User: The target is phospholipase C from Bacillus.

Target sequence: MKNAFFYLGLSLHYLGDVNQPMHAANFTNISYPFGFHSKYENFVDTVKDNYRVTDGNGYWNWQSVNPEDWVHASAIAAKTDFPSIVNSKTKGWFMKAAVSQDSADKWRTEVTPVTGKRLIEAQRITAGYIHLWFDTYVNHQ

Starting minibinder sequence: MSSSSFLAWIVKMVSENPAVRKQFARKLERKFGSDGKEIAENLFQILNVLASGNDDPASRKELRKALRKLKKKVPDDEDVSDIVDVLLKRVR

Modelled complex:
């Protein structure tokens, strides 16, 4: 059982990291433009409760049969969405945001659809992982 | 810091999702019979403690309690306190 919970803790930590597209793409707070990573995460905190999943749809029936592939696939999906969050348009608006509320609103509005998608997917992927983790590490009989 | 609070938020949302709880309870009832519902609730209690992000004595006590109940049906010889330490280390 200790090994099962070791893998749970490791996998949940990794899922929490890589379901955030900036983390999956190694875009840090010192990447250009400076501070965008932190401001994006602060913005996510203001909207995340609008994207709570309350259904059981989708991910407990995934074709992947092992937890490592499940976690890896989630990282790839998050990395694929990175350009929708960090691009020339959102960087341009972010650079003006300290002195322009309009620019601050524009980059936040631009990233909202993909942010909502990632928040929903993170919940569904994690729910599916718990099922797969239990079958693989806790109850393989 | 946002990675840690994002993980906590995800785990909280999943552990509070009634459809997910129901699906997992049904899975465990199929495998363990009438005890499966209690096993599922013990797992969700473990997830709820992890979602708090706390490593205080009360949170450790709750986690030990849930793990002891889970071990009744999936027994091993491992010390519950060692499992708690491993789990809290990995999700912080």
């Amino acid at each position: 059982m200790k090994n099962a919970f070791f893998y749970l803790g490791l996998s949940l930590h990794y899922l929490g990291d890589v379901n955030q597209p900036m983390h999956a793409a190694n875009f840090t707070n010192i990447s250009y433009p400076f501070g965008f990573h932190s401001k994006y995460e602060n913005f996510v905190d203001t909207v995340k409760d609008n994207y709570r999943v309350t259904d059981g749809n989708g991910y407990w029936n995934w074709q992947s049969v092992n937890p490592e592939d499940w976690v890896h696939a989630s990282a790839i999906a998050a990395k694929t969405d990175f350009p929708s969050i960090v691009n020339s348009k959102t960087k341009g608006w972010f650079m003006k945001a300290a002195v322009s509320q309009d620019s601050a609103d524009k980059w936040r509005t631009e990233v909202t659809p993909v942010t909502g998608k990632r928040l929903i997917e993170a919940q569904r992927i994690t729910a599916g992982y718990i099922h797969l983790w239990f079958d693989t590490y806790v109850n393989h009989q | 810091m946002s990675s840690s609070s994002f993980l906590a938020w995800i785990v909280k949302m999943v552990s509070e999702n009634p459809a997910v709880r129901k699906q997992f309870a049904r899975k465990l009832e199929r495998k363990f019979g009438s005890d499966g519902k209690e096993i599922a609730e013990n797992l969700f209690q473990i997830l709820n403690v992890l979602a708090s992000g706390n490593d205080d004595p009360a949170s450790r006590k709750e986690l030990r309690k849930a793990l002891r109940k889970l071990k009744k049906k999936v027994p091993d010889d491992e010390d519950v306190s060692d499992i708690v330490d491993v789990l809290l280390k990995r999700v912080r």

Advisor: All structures and outcomes here are computational predictions, assessed where binder meets target, and none is measured.

User: Would swapping the binder's L7->V and N17->Y weaken or strengthen predicted binding?

Advisor: Weaken it greatly, the prediction says. In the parent, L7 rests against target L12 and H13, while loop residue N17 hydrogen-bonds to the backbone of target V53 and D55. The variant has no reliable placement, so new contacts are unknown. The starting design remains the parent.

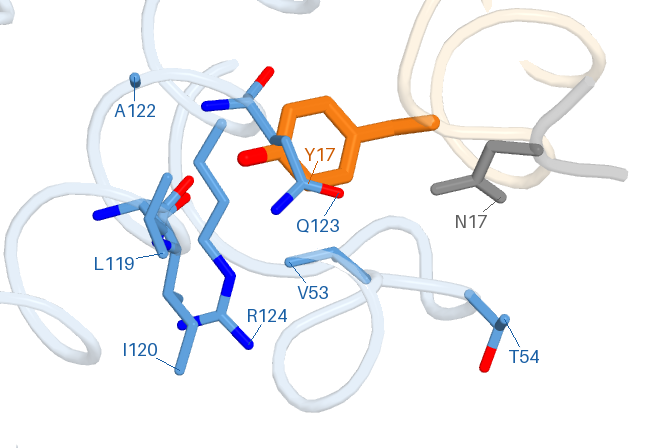
N17->Y, overlaid on the parent's pose near target V53, T54 and Q123, with the old side chain gray, the new orange and target residues blue. Throughout, dashed lines are the polar contacts of just the one model drawn; some don't hold up in repeat predictions, and the text doesn't count them.

User: Is N17->F with V20->E affinity-enhancing, affinity-reducing or affinity-neutral?

Advisor: Predicted to be strongly affinity-reducing, again without a trustworthy pose. Phenylalanine cannot reproduce N17's hydrogen bonds, and glutamate puts a charge where V20 meets target A127. Either could be responsible, and neither is kept.

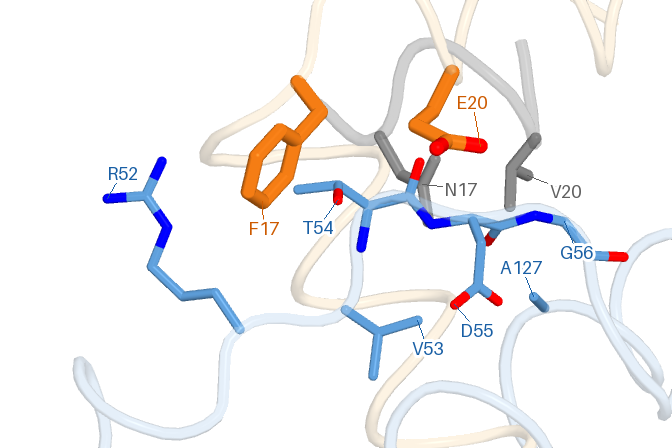
N17->F and V20->E, overlaid on the parent's pose near target V53, D55 and A127.

User: Which label fits F6->W with Q23->F: beneficial, detrimental or neutral?

Advisor: Neutral, as modelled, so the parent stays. In helix 1, W6 keeps phenylalanine's contacts with target N19 and L119 and adds Q20 and V44. In helix 2, F23 gives up hydrogen bonds to target G56 and W60 but lies against W60 and H131. Gains and losses may cancel.

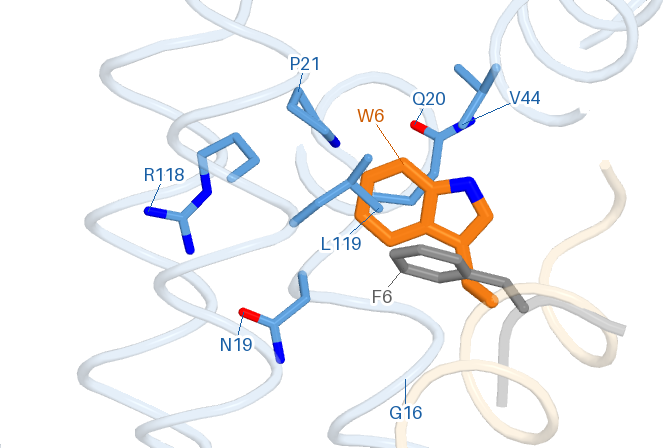
F6->W beside target N19, Q20, V44 and L119.

User: What do F6->M and I46->Q do to binding?

Advisor: They are predicted to impair it severely and are dropped. M6 holds target L119 but loses N19. Polar Q46 abandons target F5, and binder L43, L47 and I83 also lose hydrophobic contacts, suggesting that this whole nonpolar patch loosens.

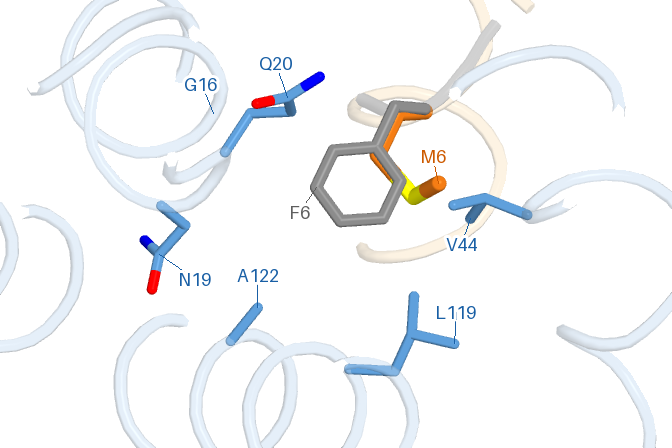
F6->M beside target N19 and L119.

User: Is the variant with F24->I and E78->L predicted to bind more weakly or more strongly?

Advisor: Probably neither, and the parent stands. The smaller I24 loses target I130 but retains H131 and F134, so a ring seems dispensable here. In helix 5, L78 reaches target M1, where glutamate had no lasting partner.

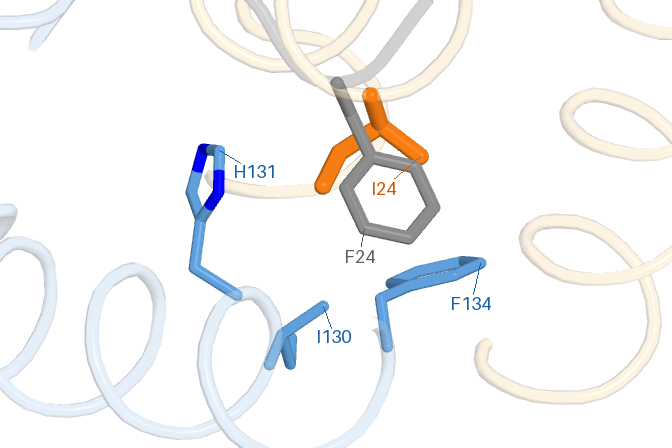
F24->I beside target I130, H131 and F134.

User: How would you categorise E78->P with I83->M?

Advisor: Affinity-neutral in the prediction, so neither is adopted. Position 78 has no stable target contact before or after. M83 keeps isoleucine's contact with target F5 but loses K2. Binder I46 and V86 also slip off the target, losses the outcome does not reflect.

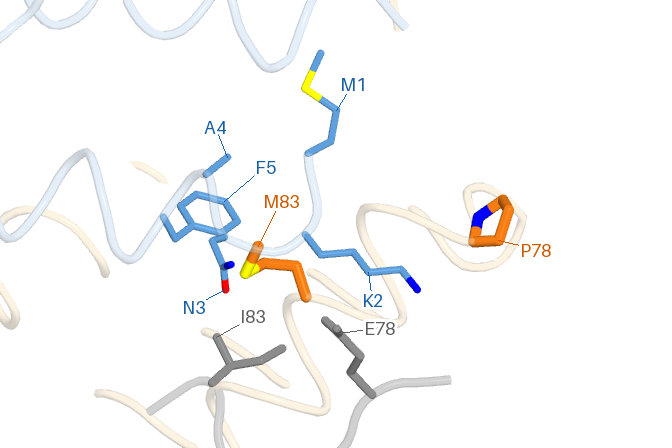
I83->M and E78->P near target K2 and F5, with the parent overlaid on the new pose.

User: Choose a label for F6->D with K31->L.

Advisor: Detrimental, by prediction, and the parent is retained. D6 replaces a ring lying against target N19 and L119 with a negative charge near target E41 and D45, which probably repel it. Position 31 moves from target N139 to F134, a reasonable partner for leucine.

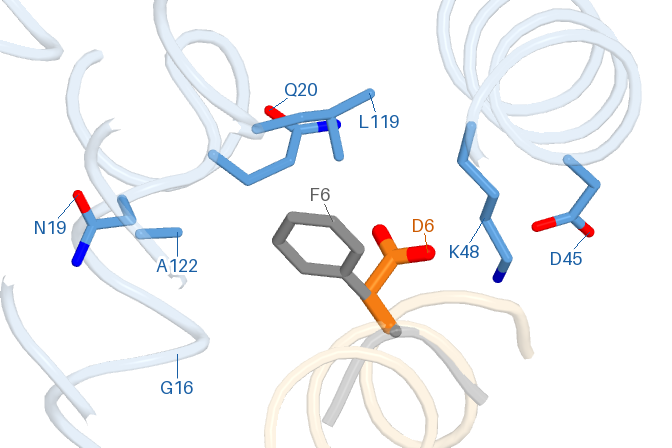
F6->D near target N19, D45 and L119.

User: Explain the effect of F24->N with L43->F.

Advisor: They are expected to impair binding and are discarded. In helix 3, F43 extends leucine's contact with target W133 to F5, I130 and F134. N24 hydrogen-bonds to target H131 and still touches F134, but loses I130. A polar amide in these largely nonpolar surroundings may cost more than F43 offers.

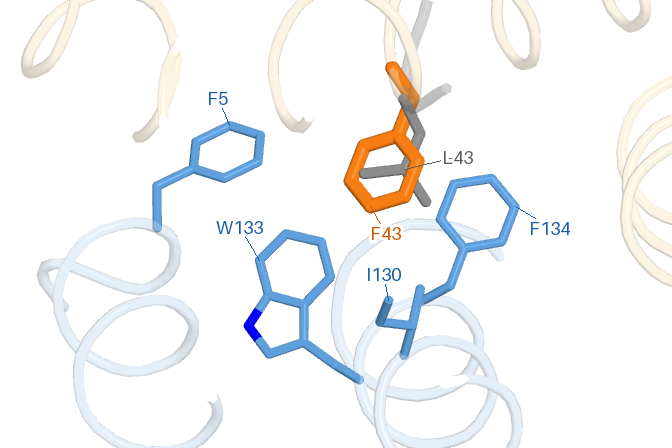
L43->F among target F5, I130, W133 and F134.

User: Is predicted binding weaker or stronger with Q23->Y and F32->A?

Advisor: Weaker, most likely, so the parent stays. Y23 trades hydrogen bonds to target G56 and W60 for one to H131, and still lies against W60. A32 is too short to reach target F134 as phenylalanine did, a plausible cause of the decline.

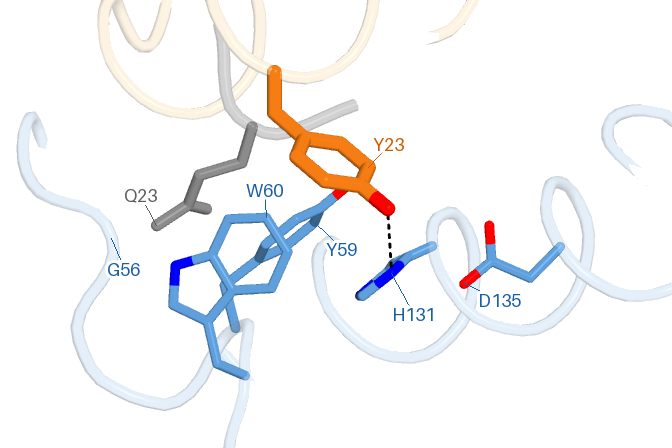
Q23->Y beside target G56, W60 and H131.

User: Which category fits I83->M with V86->A?

Advisor: Affinity-enhancing, as computed, and this variant becomes the parent. Where isoleucine touched target K2 and F5, flexible M83 also reaches A4, W133, Y137 and V138. A86 keeps valine's contact with K2. Methionine lacked this reach alongside P78, so the smaller neighbour may let it settle, though neither swap is isolated.

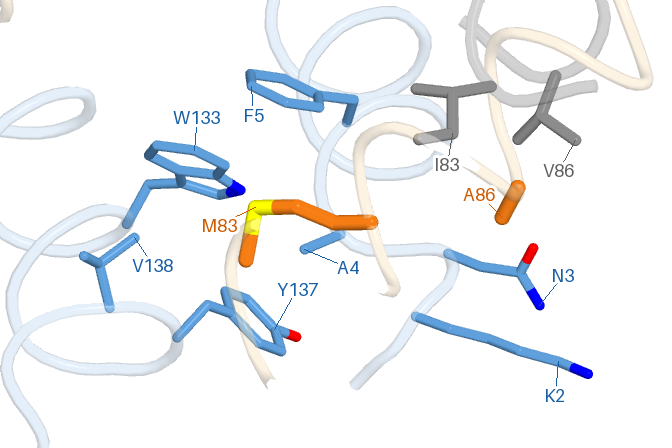
I83->M and V86->A near target K2, F5, W133 and Y137, with the parent overlaid on the new pose.

User: Are E16->F and L43->W beneficial, detrimental or neutral?

Advisor: Detrimental in the model, so neither is kept. E16 only grazed target R52, and F16 finds no lasting partner. W43 adds target W133 and V138 to leucine's contact with F5, but binder M83 loses W133 and Y137. The bulky tryptophan may be crowding it out.

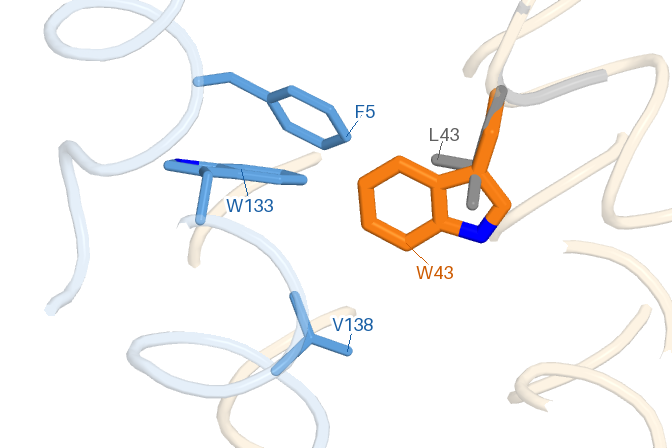
L43->W beside target F5, W133 and V138.

User: What happens to binding with L43->F and L47->T?

Advisor: It is predicted to improve, making this the new parent. F43 keeps target F5 and adds W133, F134 and V138, an aromatic-rich cluster suited to its ring. T47 only skims target L8 and I130, which leucine pressed against, while binder L50 gains F5. The smaller threonine may make room, but the credit belongs to the pair.

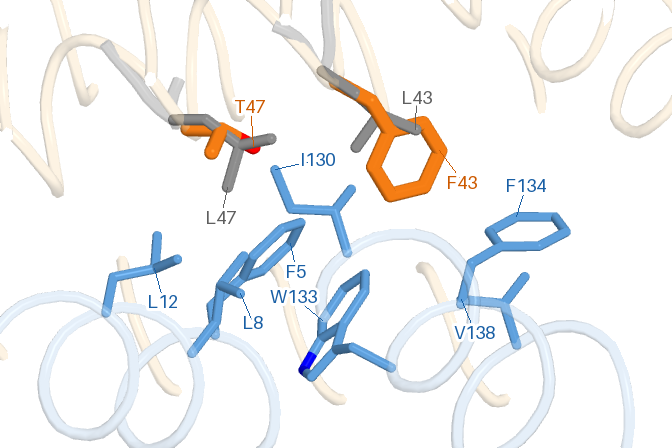
L43->F and L47->T among target F5, L8, I130, W133 and F134.

User: Would the variant with M13->Q and Q23->Y be expected to bind more weakly or more strongly?

Advisor: Probably about equally, so the parent holds. Q13 preserves methionine's contacts with target R52 and Q123 and adds a hydrogen bond to R52. Y23 adds target Y59 to the existing W60 contact. Binder M83 loses target Y137, perhaps offsetting these gains.

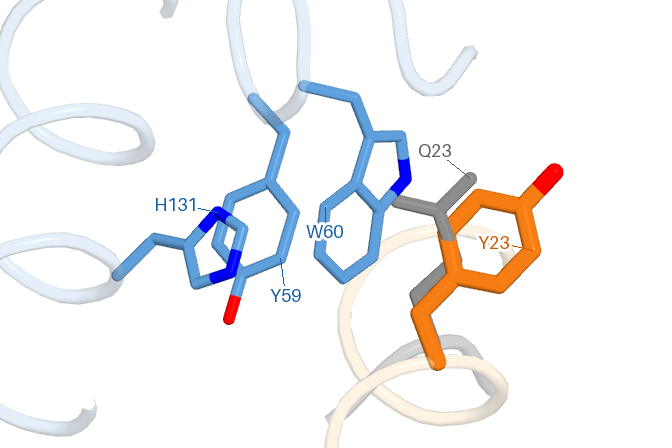
Q23->Y beside target Y59, W60 and H131.

User: Categorise S3->Q with Q23->Y.

Advisor: Computed to be affinity-neutral, and not carried forward. S3 hydrogen-bonds to target D17 and H23. The longer Q3 keeps the H23 bond, rests against D17 and bonds to the G16 backbone, apparently an even exchange. Y23 spreads from target W60 to Y59 and H131 without evident benefit.

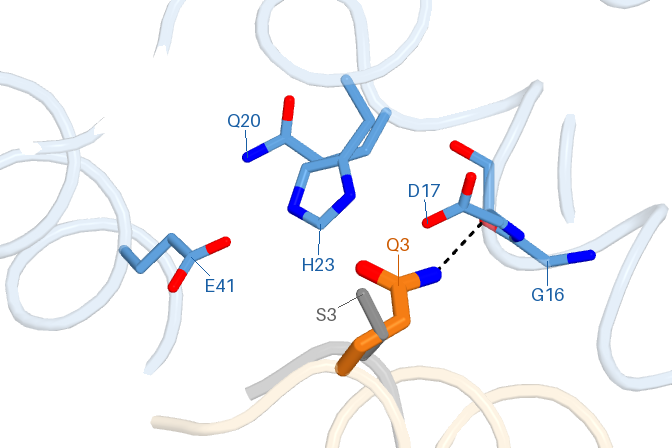
S3->Q beside target G16, D17 and H23.

User: Which label suits M13->Q with D79->E?

Advisor: Neutral, according to the prediction, leaving the parent in place. Q13 again adds a hydrogen bond to target R52. D79 merely brushed target M1 and Y137, whereas the longer E79 hydrogen-bonds to H140. Binder F32 loses target V138. The new bonds may gain little because water competes for the same groups.

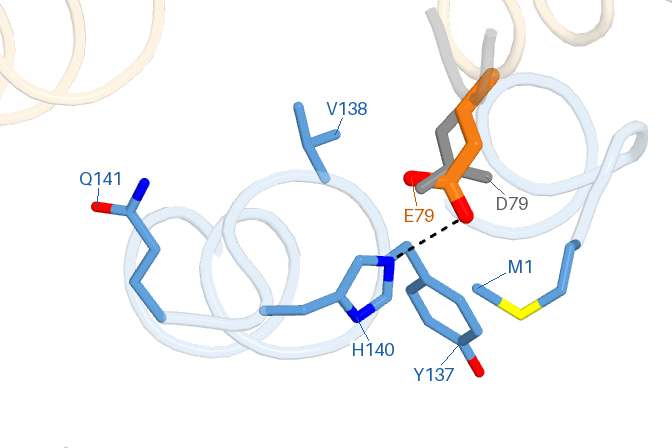
D79->E near target Y137 and H140.

User: What do N17->Q and A19->F do to binding?

Advisor: They are modelled to impair it and are dropped. F19 extends alanine's contact with target D55 to G56, Y59 and W60. Q17 touches target V53 but loses the backbone hydrogen bonds to V53 and D55. Glutamine carries the same amide as asparagine, so length seems to matter too.

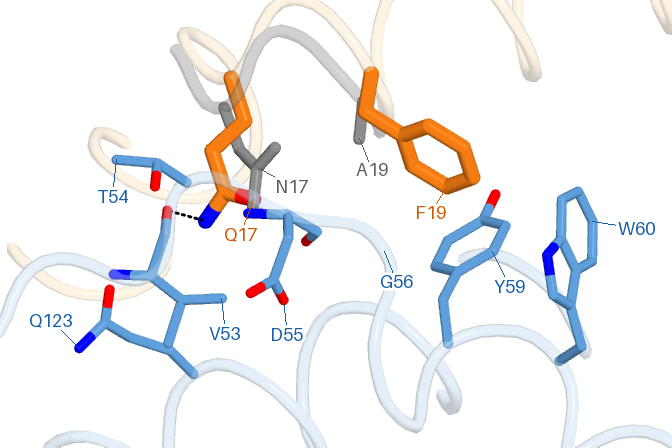
N17->Q and A19->F beside target V53, D55, Y59 and W60.

User: Is computed binding weaker or stronger with N17->L and D79->R?

Advisor: Much weaker, most likely, and the parent stays. L17 is close to asparagine in size and touches target V53 and T54, but its side chain cannot hydrogen-bond. Nearby, binder P18 and A19 lose target T54 and D55. R79, like aspartate, makes only glancing contact, so the lost anchor at 17 is the likelier cause.

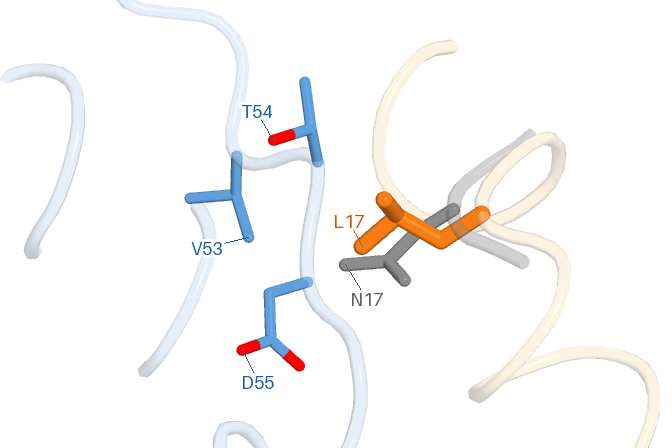
N17->L beside target V53, T54 and D55.

User: Which design is best overall, and what does this target want?

Advisor: The best carries L43->F, L47->T, I83->M and V86->A, and is predicted to bind far better than the start.

Final sequence: MSSSSFLAWIVKMVSENPAVRKQFARKLERKFGSDGKEIAENFFQITNVLASGNDDPASRKELRKALRKLKKKVPDDEDVSDMVDALLKRVR

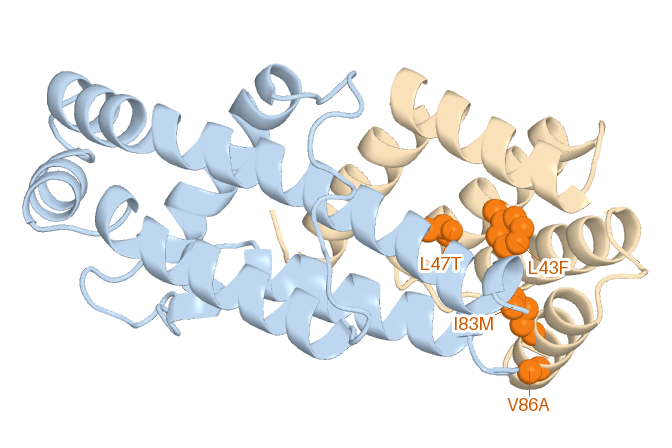
The final complex, with the target pale blue, the binder pale orange and side chains changed from the start as orange spheres.

The predictions favor hydrophobic filling of the target patch formed by F5, W133, F134, Y137 and V138. Binder F43 and M83 supply it, each paired with a smaller neighbour, T47 or A86, and supported by F32 and I46. Elsewhere they favor asparagine at binder position 17, bonding to the backbone of target V53 and D55. Every variant replacing it fares worse, though each carries a second swap.

Binder position 6 appears to suit an aromatic ring against target L119, and 24 a nonpolar side chain against target H131 and F134. Binder W9, I10 and V14 also line the interface around target Q123, but are untested. Positions 3, 13 and 23 tolerate the swaps tried in neutral variants, with no predicted gain from extra contacts.

Since all swaps come in pairs, the cautions are inferences. The predictions favor avoiding negative charge at binder position 6, polar side chains at 24 and 46, alanine at 32, tryptophan at 43 and any replacement of N17.